User: The target is a lectin from Coccinia grandis: LNQEKLSSTHFLLFPRAATLTWSDDTRYWSWNPVDFCGYQLEEAQLSRVSWFDCRWTVNTTDLKTNVWYNVFLKVQMGSGASGWNTPLNLELEMPNGSKQASQVVLNDRPRDVWFKLQMGNLMVSDSETCGALRMSLYNHQTNWKMGATLGPLALEA

The starting nanobody, numbered sequentially: EVQLVESGGGLVQPGGSLRLSCAASGFNFENYPMSWVRQAPGKGLEWVATIGFENDYKDYVDSVKGRFTISRDNAKKSLYLQMNSLRAEDTAVYYCARALSRGLDFDYRGQGTLVTVSS

Backbone model:
Amino acid sequence: LNQEKLSSTHFLLFPRAATLTWSDDTRYWSWNPVDFCGYQLEEAQLSRVSWFDCRWTVNTTDLKTNVWYNVFLKVQMGSGASGWNTPLNLELEMPNGSKQASQVVLNDRPRDVWFKLQMGNLMVSDSETCGALRMSLYNHQTNWKMGATLGPLALEA
Amino acid sequence: EVQLVESGGGLVQPGGSLRLSCAASGFNFENYPMSWVRQAPGKGLEWVATIGFENDYKDYVDSVKGRFTISRDNAKKSLYLQMNSLRAEDTAVYYCARALSRGLDFDYRGQGTLVTVSS
Repeated sequence: LNQEKLSSTHFLLFPRAATLTWSDDTRYWSWNPVDFCGYQLEEAQLSRVSWFDCRWTVNTTDLKTNVWYNVFLKVQMGSGASGWNTPLNLELEMPNGSKQASQVVLNDRPRDVWFKLQMGNLMVSDSETCGALRMSLYNHQTNWKMGATLGPLALEA
Repeated sequence: EVQLVESGGGLVQPGGSLRLSCAASGFNFENYPMSWVRQAPGKGLEWVATIGFENDYKDYVDSVKGRFTISRDNAKKSLYLQMNSLRAEDTAVYYCARALSRGLDFDYRGQGTLVTVSS
């Protein structure tokens, strides 16, 4: 199990809960163990991919209604990270199909330190039916993206 | 072992349609973008189309836009190419490919299926 509900207002998805391009191929990804509150979970360390695409899905039943959540992805750019000079697309899609979309360039971020990448914010209303929240981070340009490590995606009130 | 097996090729008249299929096995199909590439007789390999994991982010070479539709069914581990309004220049062996990127960057392709467009 790669997701943790720490409270009604704090929810984590570790990278095994995501769909990541080529993620089961050890030529392209290394999965590093971390201990989180007694659970053995993993970070996803990227060697390289060209079609970079990461997707998370959360059921609205896992979240408290009428509460604003901030959505962050924990990322570390390794000292050898390269290919991040073009924009990454960030998308957060509500069950009704409404979407927050933005772009970020990671090339100038400090190396070898964790940072929070803001994905967006959201509120699930009482009137929303059961459905899926979809979050994605992607760049499908043909250059190789190298040397980033993905930690958990967090939804925090 | 990665296997990709194409089918659905055949002889068709100009203006006709064909639907190609590709059965994938030996890998977690749902984590991979997929491509169709083709090779006309006596010519090099040409990229045709690429699709993302969730039947999305579809991209096509200009010569087939509006006529060809790439699609996938992850439950069936299958890739498809619907080819409409076929032209003589579409004659080629069509290959299903496990894509590293759009274009001709892939690690595996199948044995191909022949499409012949001729009166």

Model: All structures and effects on binding here are computed predictions, not measurements.

User: What do the binder edits Y32E and T50M do in the first round?

Model: Y32 lies against target W22 and D24, hydrogen-bonding to D24, while T50 touches target W51. Predicted affinity decreases sharply, so the starting design stays. The edited binder cannot be placed reliably. A carboxylate facing target D24 may be repelled, but neither edit is tested separately.

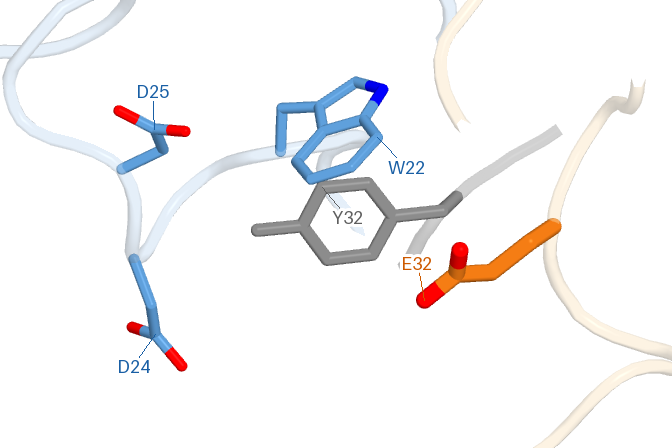
Y32E near target W22 and D24, with the old side chain gray, the new one orange and target residues blue. Here and below, any dashes link polar atoms that lie close in one sampled model; the text goes by what most predictions agree on, which may be fewer bonds.

User: Binder E54 forms a salt bridge with target R55. What about E54W?

Model: Predicted affinity increases, and W54 is carried forward. It rests against target R55 and R134, while binder Y57 gains a hydrogen bond to target E91. A broad ring against arginines may offer more than an exposed salt bridge.

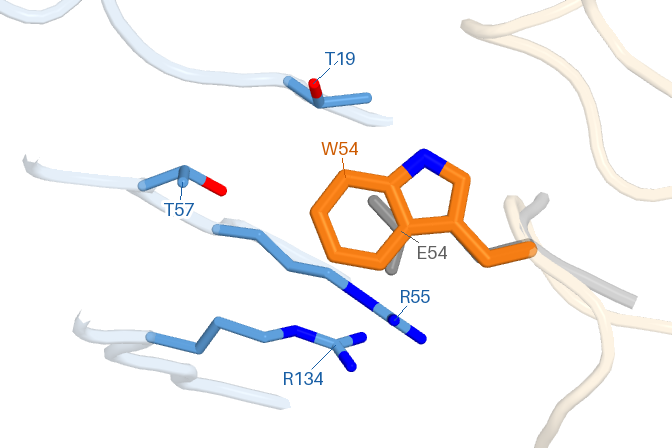
E54W near target R55 and R134.

User: And W54D, replacing that ring against the target's arginines?

Model: It ranks lower, so W54 stays. D54 forms a salt bridge with target R55 but misses R134, and binder N28 and Y57 lose hydrogen bonds. Charge pairing apparently does not make up for the ring here.

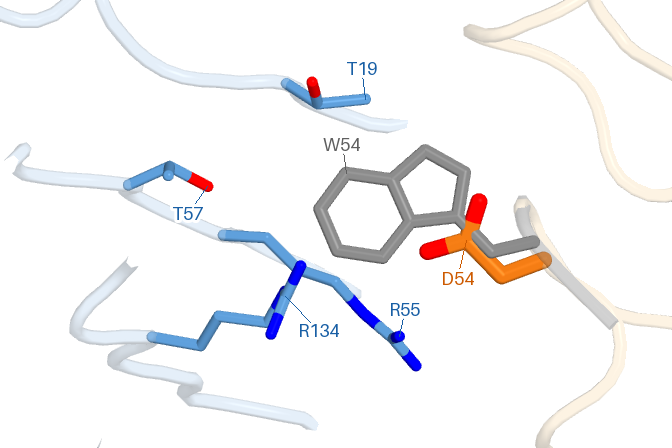
W54D near target R55 and R134.

User: Binder R102 touches target W51. How does R102Y fare?

Model: The ranking is about the same, and R102 stays. Tyrosine also touches target W51, suggesting that either large side chain can cover this ring and that the charge is dispensable.

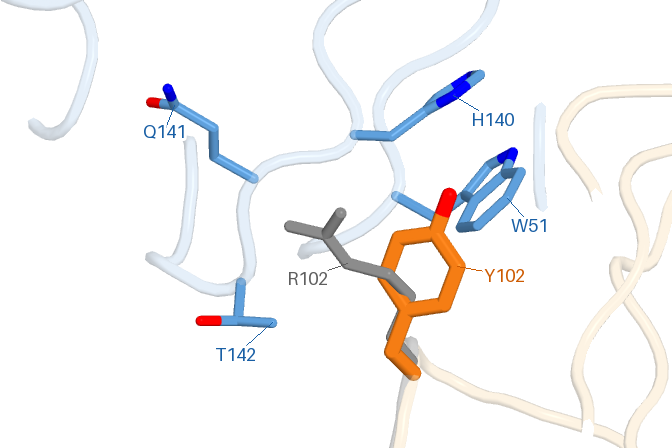
R102Y near target W51, H140 and T142.

User: Binder D56 makes a salt bridge with target R55. What happens with D56Q?

Model: Predicted affinity decreases, and the edit is dropped. Glutamine still touches target R55 but cannot pair with its charge, a likely cause of the decline. Binder Y57 also loses its contacts with target R55 and E91.

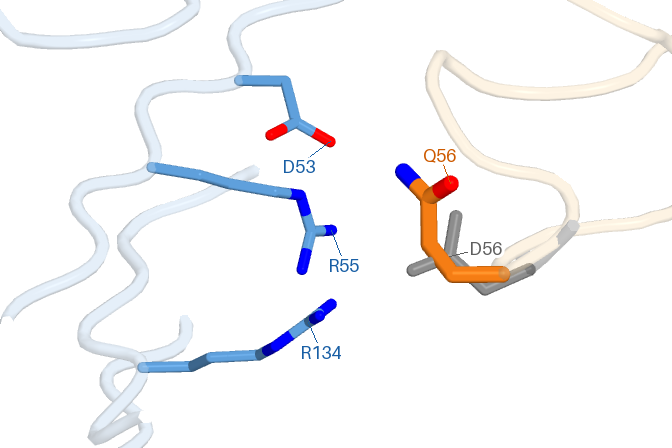
D56Q near target D53, R55 and R134.

User: What about F53I? Binder F53 sits against target T19, T21, D53 and R55.

Model: It ranks higher, so the best design so far now carries I53 and W54. Isoleucine keeps target T19, T21 and D53 but leaves R55, while binder W54 shifts from target R134 toward T19. The smaller, branched side chain may fit better beside the threonines.

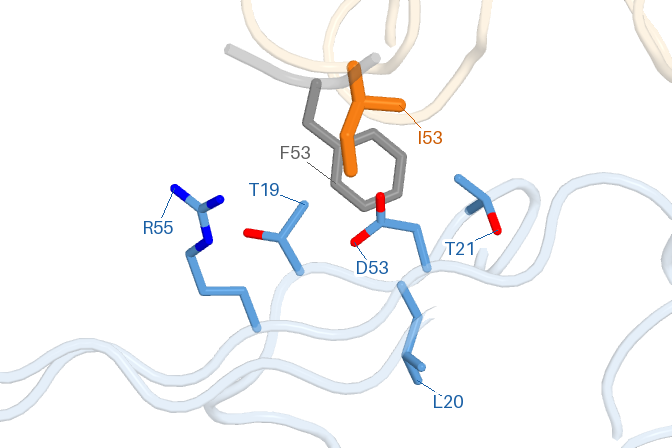
F53I near target T19, T21, D53 and R55.

User: Binder W54 now touches target T19 and R55, and binder D56 pairs with that arginine. What do W54E and D56E do together?

Model: Predicted affinity is essentially unchanged, and neither is kept. Both glutamates form salt bridges with target R55, though E56 approaches the like charge of target E93 and binder Y32 loses target D24. The extra salt bridge may offset these costs and the missing ring.

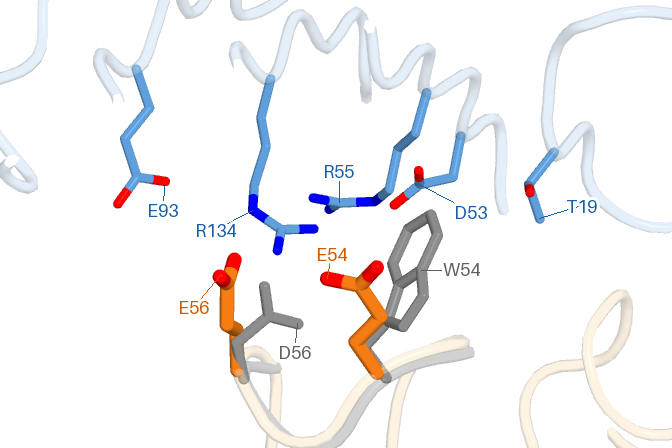
W54E and D56E near target T19, R55 and E93.

User: Binder A99 hydrogen-bonds to target W22 through its backbone. How does A99S compare?

Model: It ranks about level, so A99 stays. Serine makes the same bond, as expected for a contact that does not use the side chain.

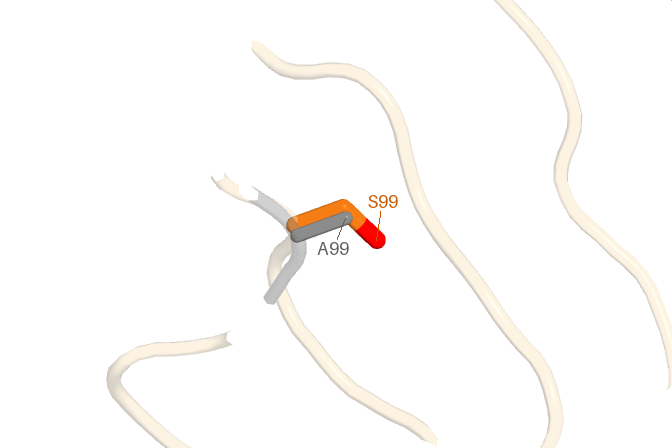
A99S, with no target residue close enough to be drawn.

User: Binder D105 only grazes target W144. What does D105F do?

Model: Predicted affinity probably decreases, and D105 is retained. Phenylalanine settles against target W144, but binder N28 loses target D24 and binder W54 loses target T19. The new aromatic contact may come at the expense of the fit elsewhere.

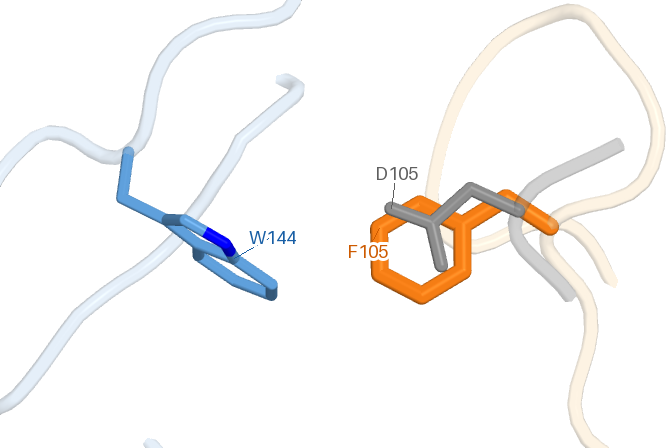
D105F near target W144.

User: What about E30K with A99S? Binder E30 just brushes target T19, and A99 has its backbone bond to target W22.

Model: The ranking hardly moves, and the pair is set aside. K30 is equally marginal and S99 keeps the bond. Position 30 seems too peripheral for its charge to matter much.

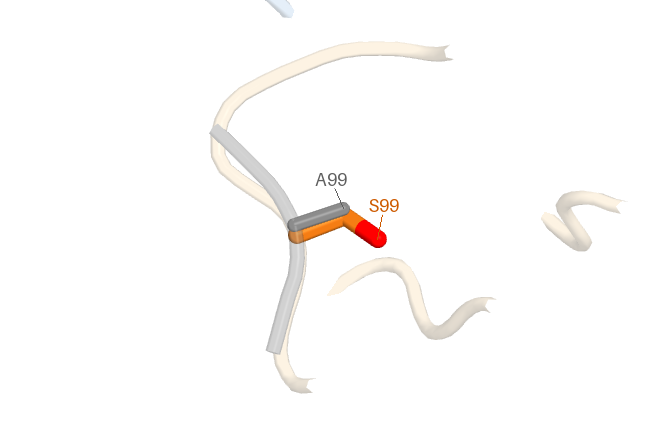
A99S, with no target residue near enough to be shown.

User: And W54N, replacing the binder's ring against target T19 and R55?

Model: This design ranks lower, so W54 remains. Asparagine scarcely reaches target R55, binder Y32 loses target D24, and binder I53 loses target T21. A short, neutral side chain likely supplies neither broad contact nor charge pairing.

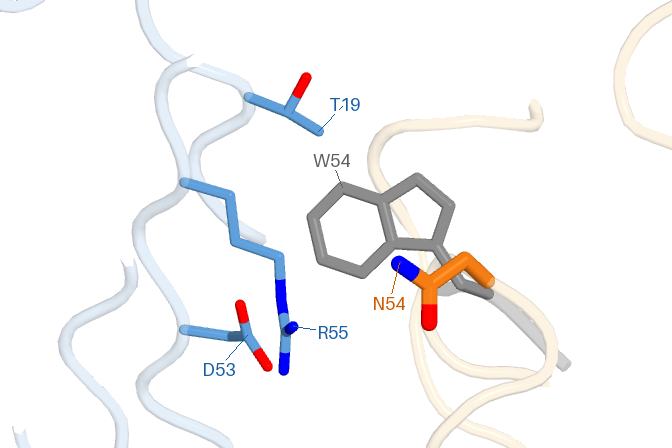
W54N near target T19, D53 and R55.

User: Binder Y57 touches target W51, Y138 and H140, and hydrogen-bonds to Y138. What follows from Y57L?

Model: Predicted affinity holds about steady, and Y57 stays. Leucine still meets target W51 and Y138, without the H140 contact or the hydrogen bond. Nonpolar contact with those two rings may be what chiefly counts.

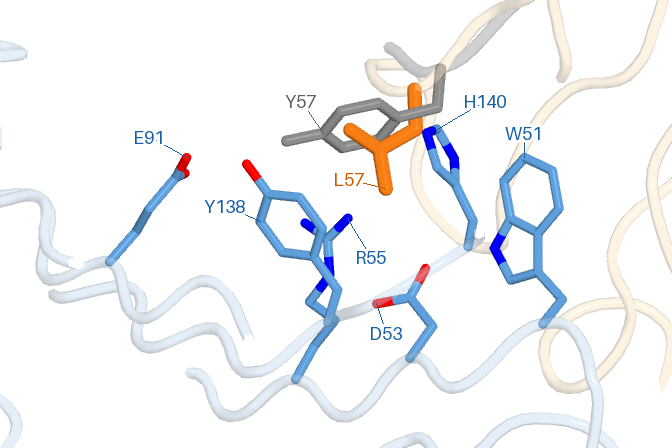
Y57L near target W51, Y138 and H140.

User: How about D56E with A99S? Binder D56 pairs with target R55, and A99 bonds to target W22.

Model: Predicted affinity increases slightly, and both edits join the best design so far. The salt bridge and backbone bond persist, although E56 lies near acidic target E93. Since A99S alone is neutral, the gain points to D56E, at least alongside S99. Its longer reach may help, but the contacts show no clear cause.

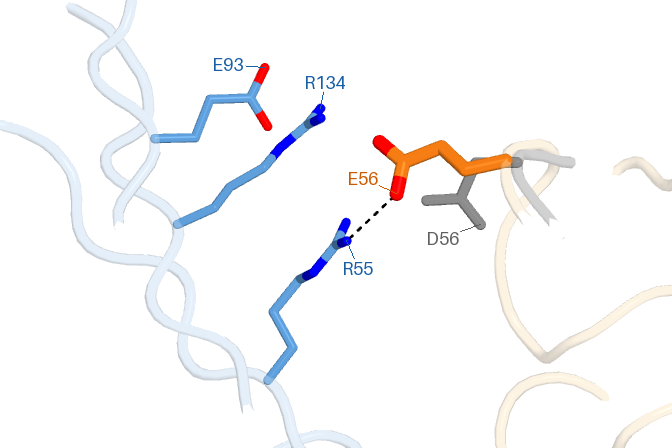
D56E near target R55, E93 and R134.

User: On that design, binder W54 still touches target T19 and R55. What does W54E do?

Model: It ranks far lower, and W54 is kept. E54 finds no lasting contact, binder E56 approaches acidic target D53, and binder Y32 loses target D24. Crowded negative charges may contribute, yet the same two glutamates are tolerated in the earlier round with A99. The contacts do not explain why S99 would change that.

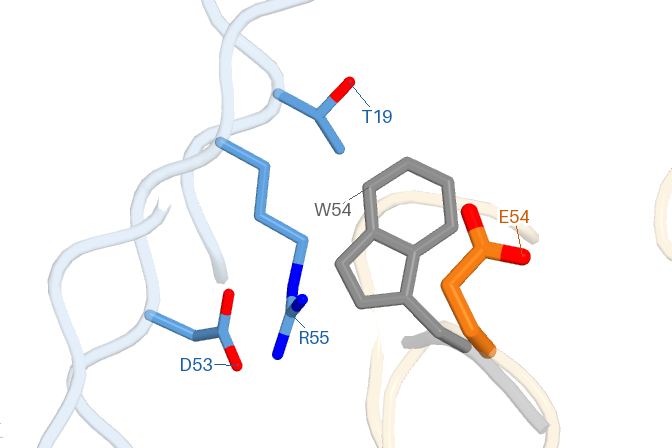
W54E near target T19, D53 and R55.

User: Which design is best overall, and what does this target want?

Model: The best carries F53I, E54W, D56E and A99S, has a confidently predicted interface and ranks far higher than the start: EVQLVESGGGLVQPGGSLRLSCAASGFNFENYPMSWVRQAPGKGLEWVATIGIWNEYKDYVDSVKGRFTISRDNAKKSLYLQMNSLRAEDTAVYYCARSLSRGLDFDYRGQGTLVTVSS

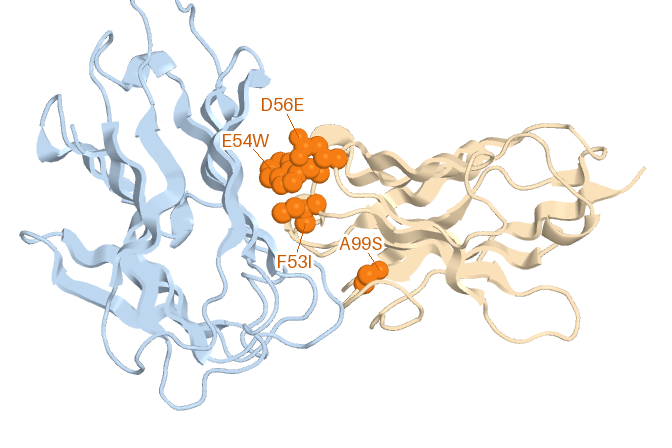
The final complex, with the target pale blue, the binder pale orange and side chains that differ from the start as orange spheres.

In the binder's CDR2, the predictions favor isoleucine at 53 against target T19 and T21, tryptophan at 54 against target T19 and R55, and an acid at 56 paired with that arginine. Position 57 accepts tyrosine or leucine against the target's aromatic rings.

The rest of the modelled interface centers on target W22, which meets the backbones of binder 31 and 99 and the side chains of binder Y32, R98, L100 and D107. Binder N28 and Y32 hydrogen-bond to target D24, and binder D107 pairs with target R27, though most of these positions are untested. Binder positions 30, 99 and 102 tolerate the edits tried.

The predictions disfavor short polar residues at 54, where glutamate is also unreliable, as well as removing the charge at 56, combining Y32E with T50M, and probably phenylalanine at 105.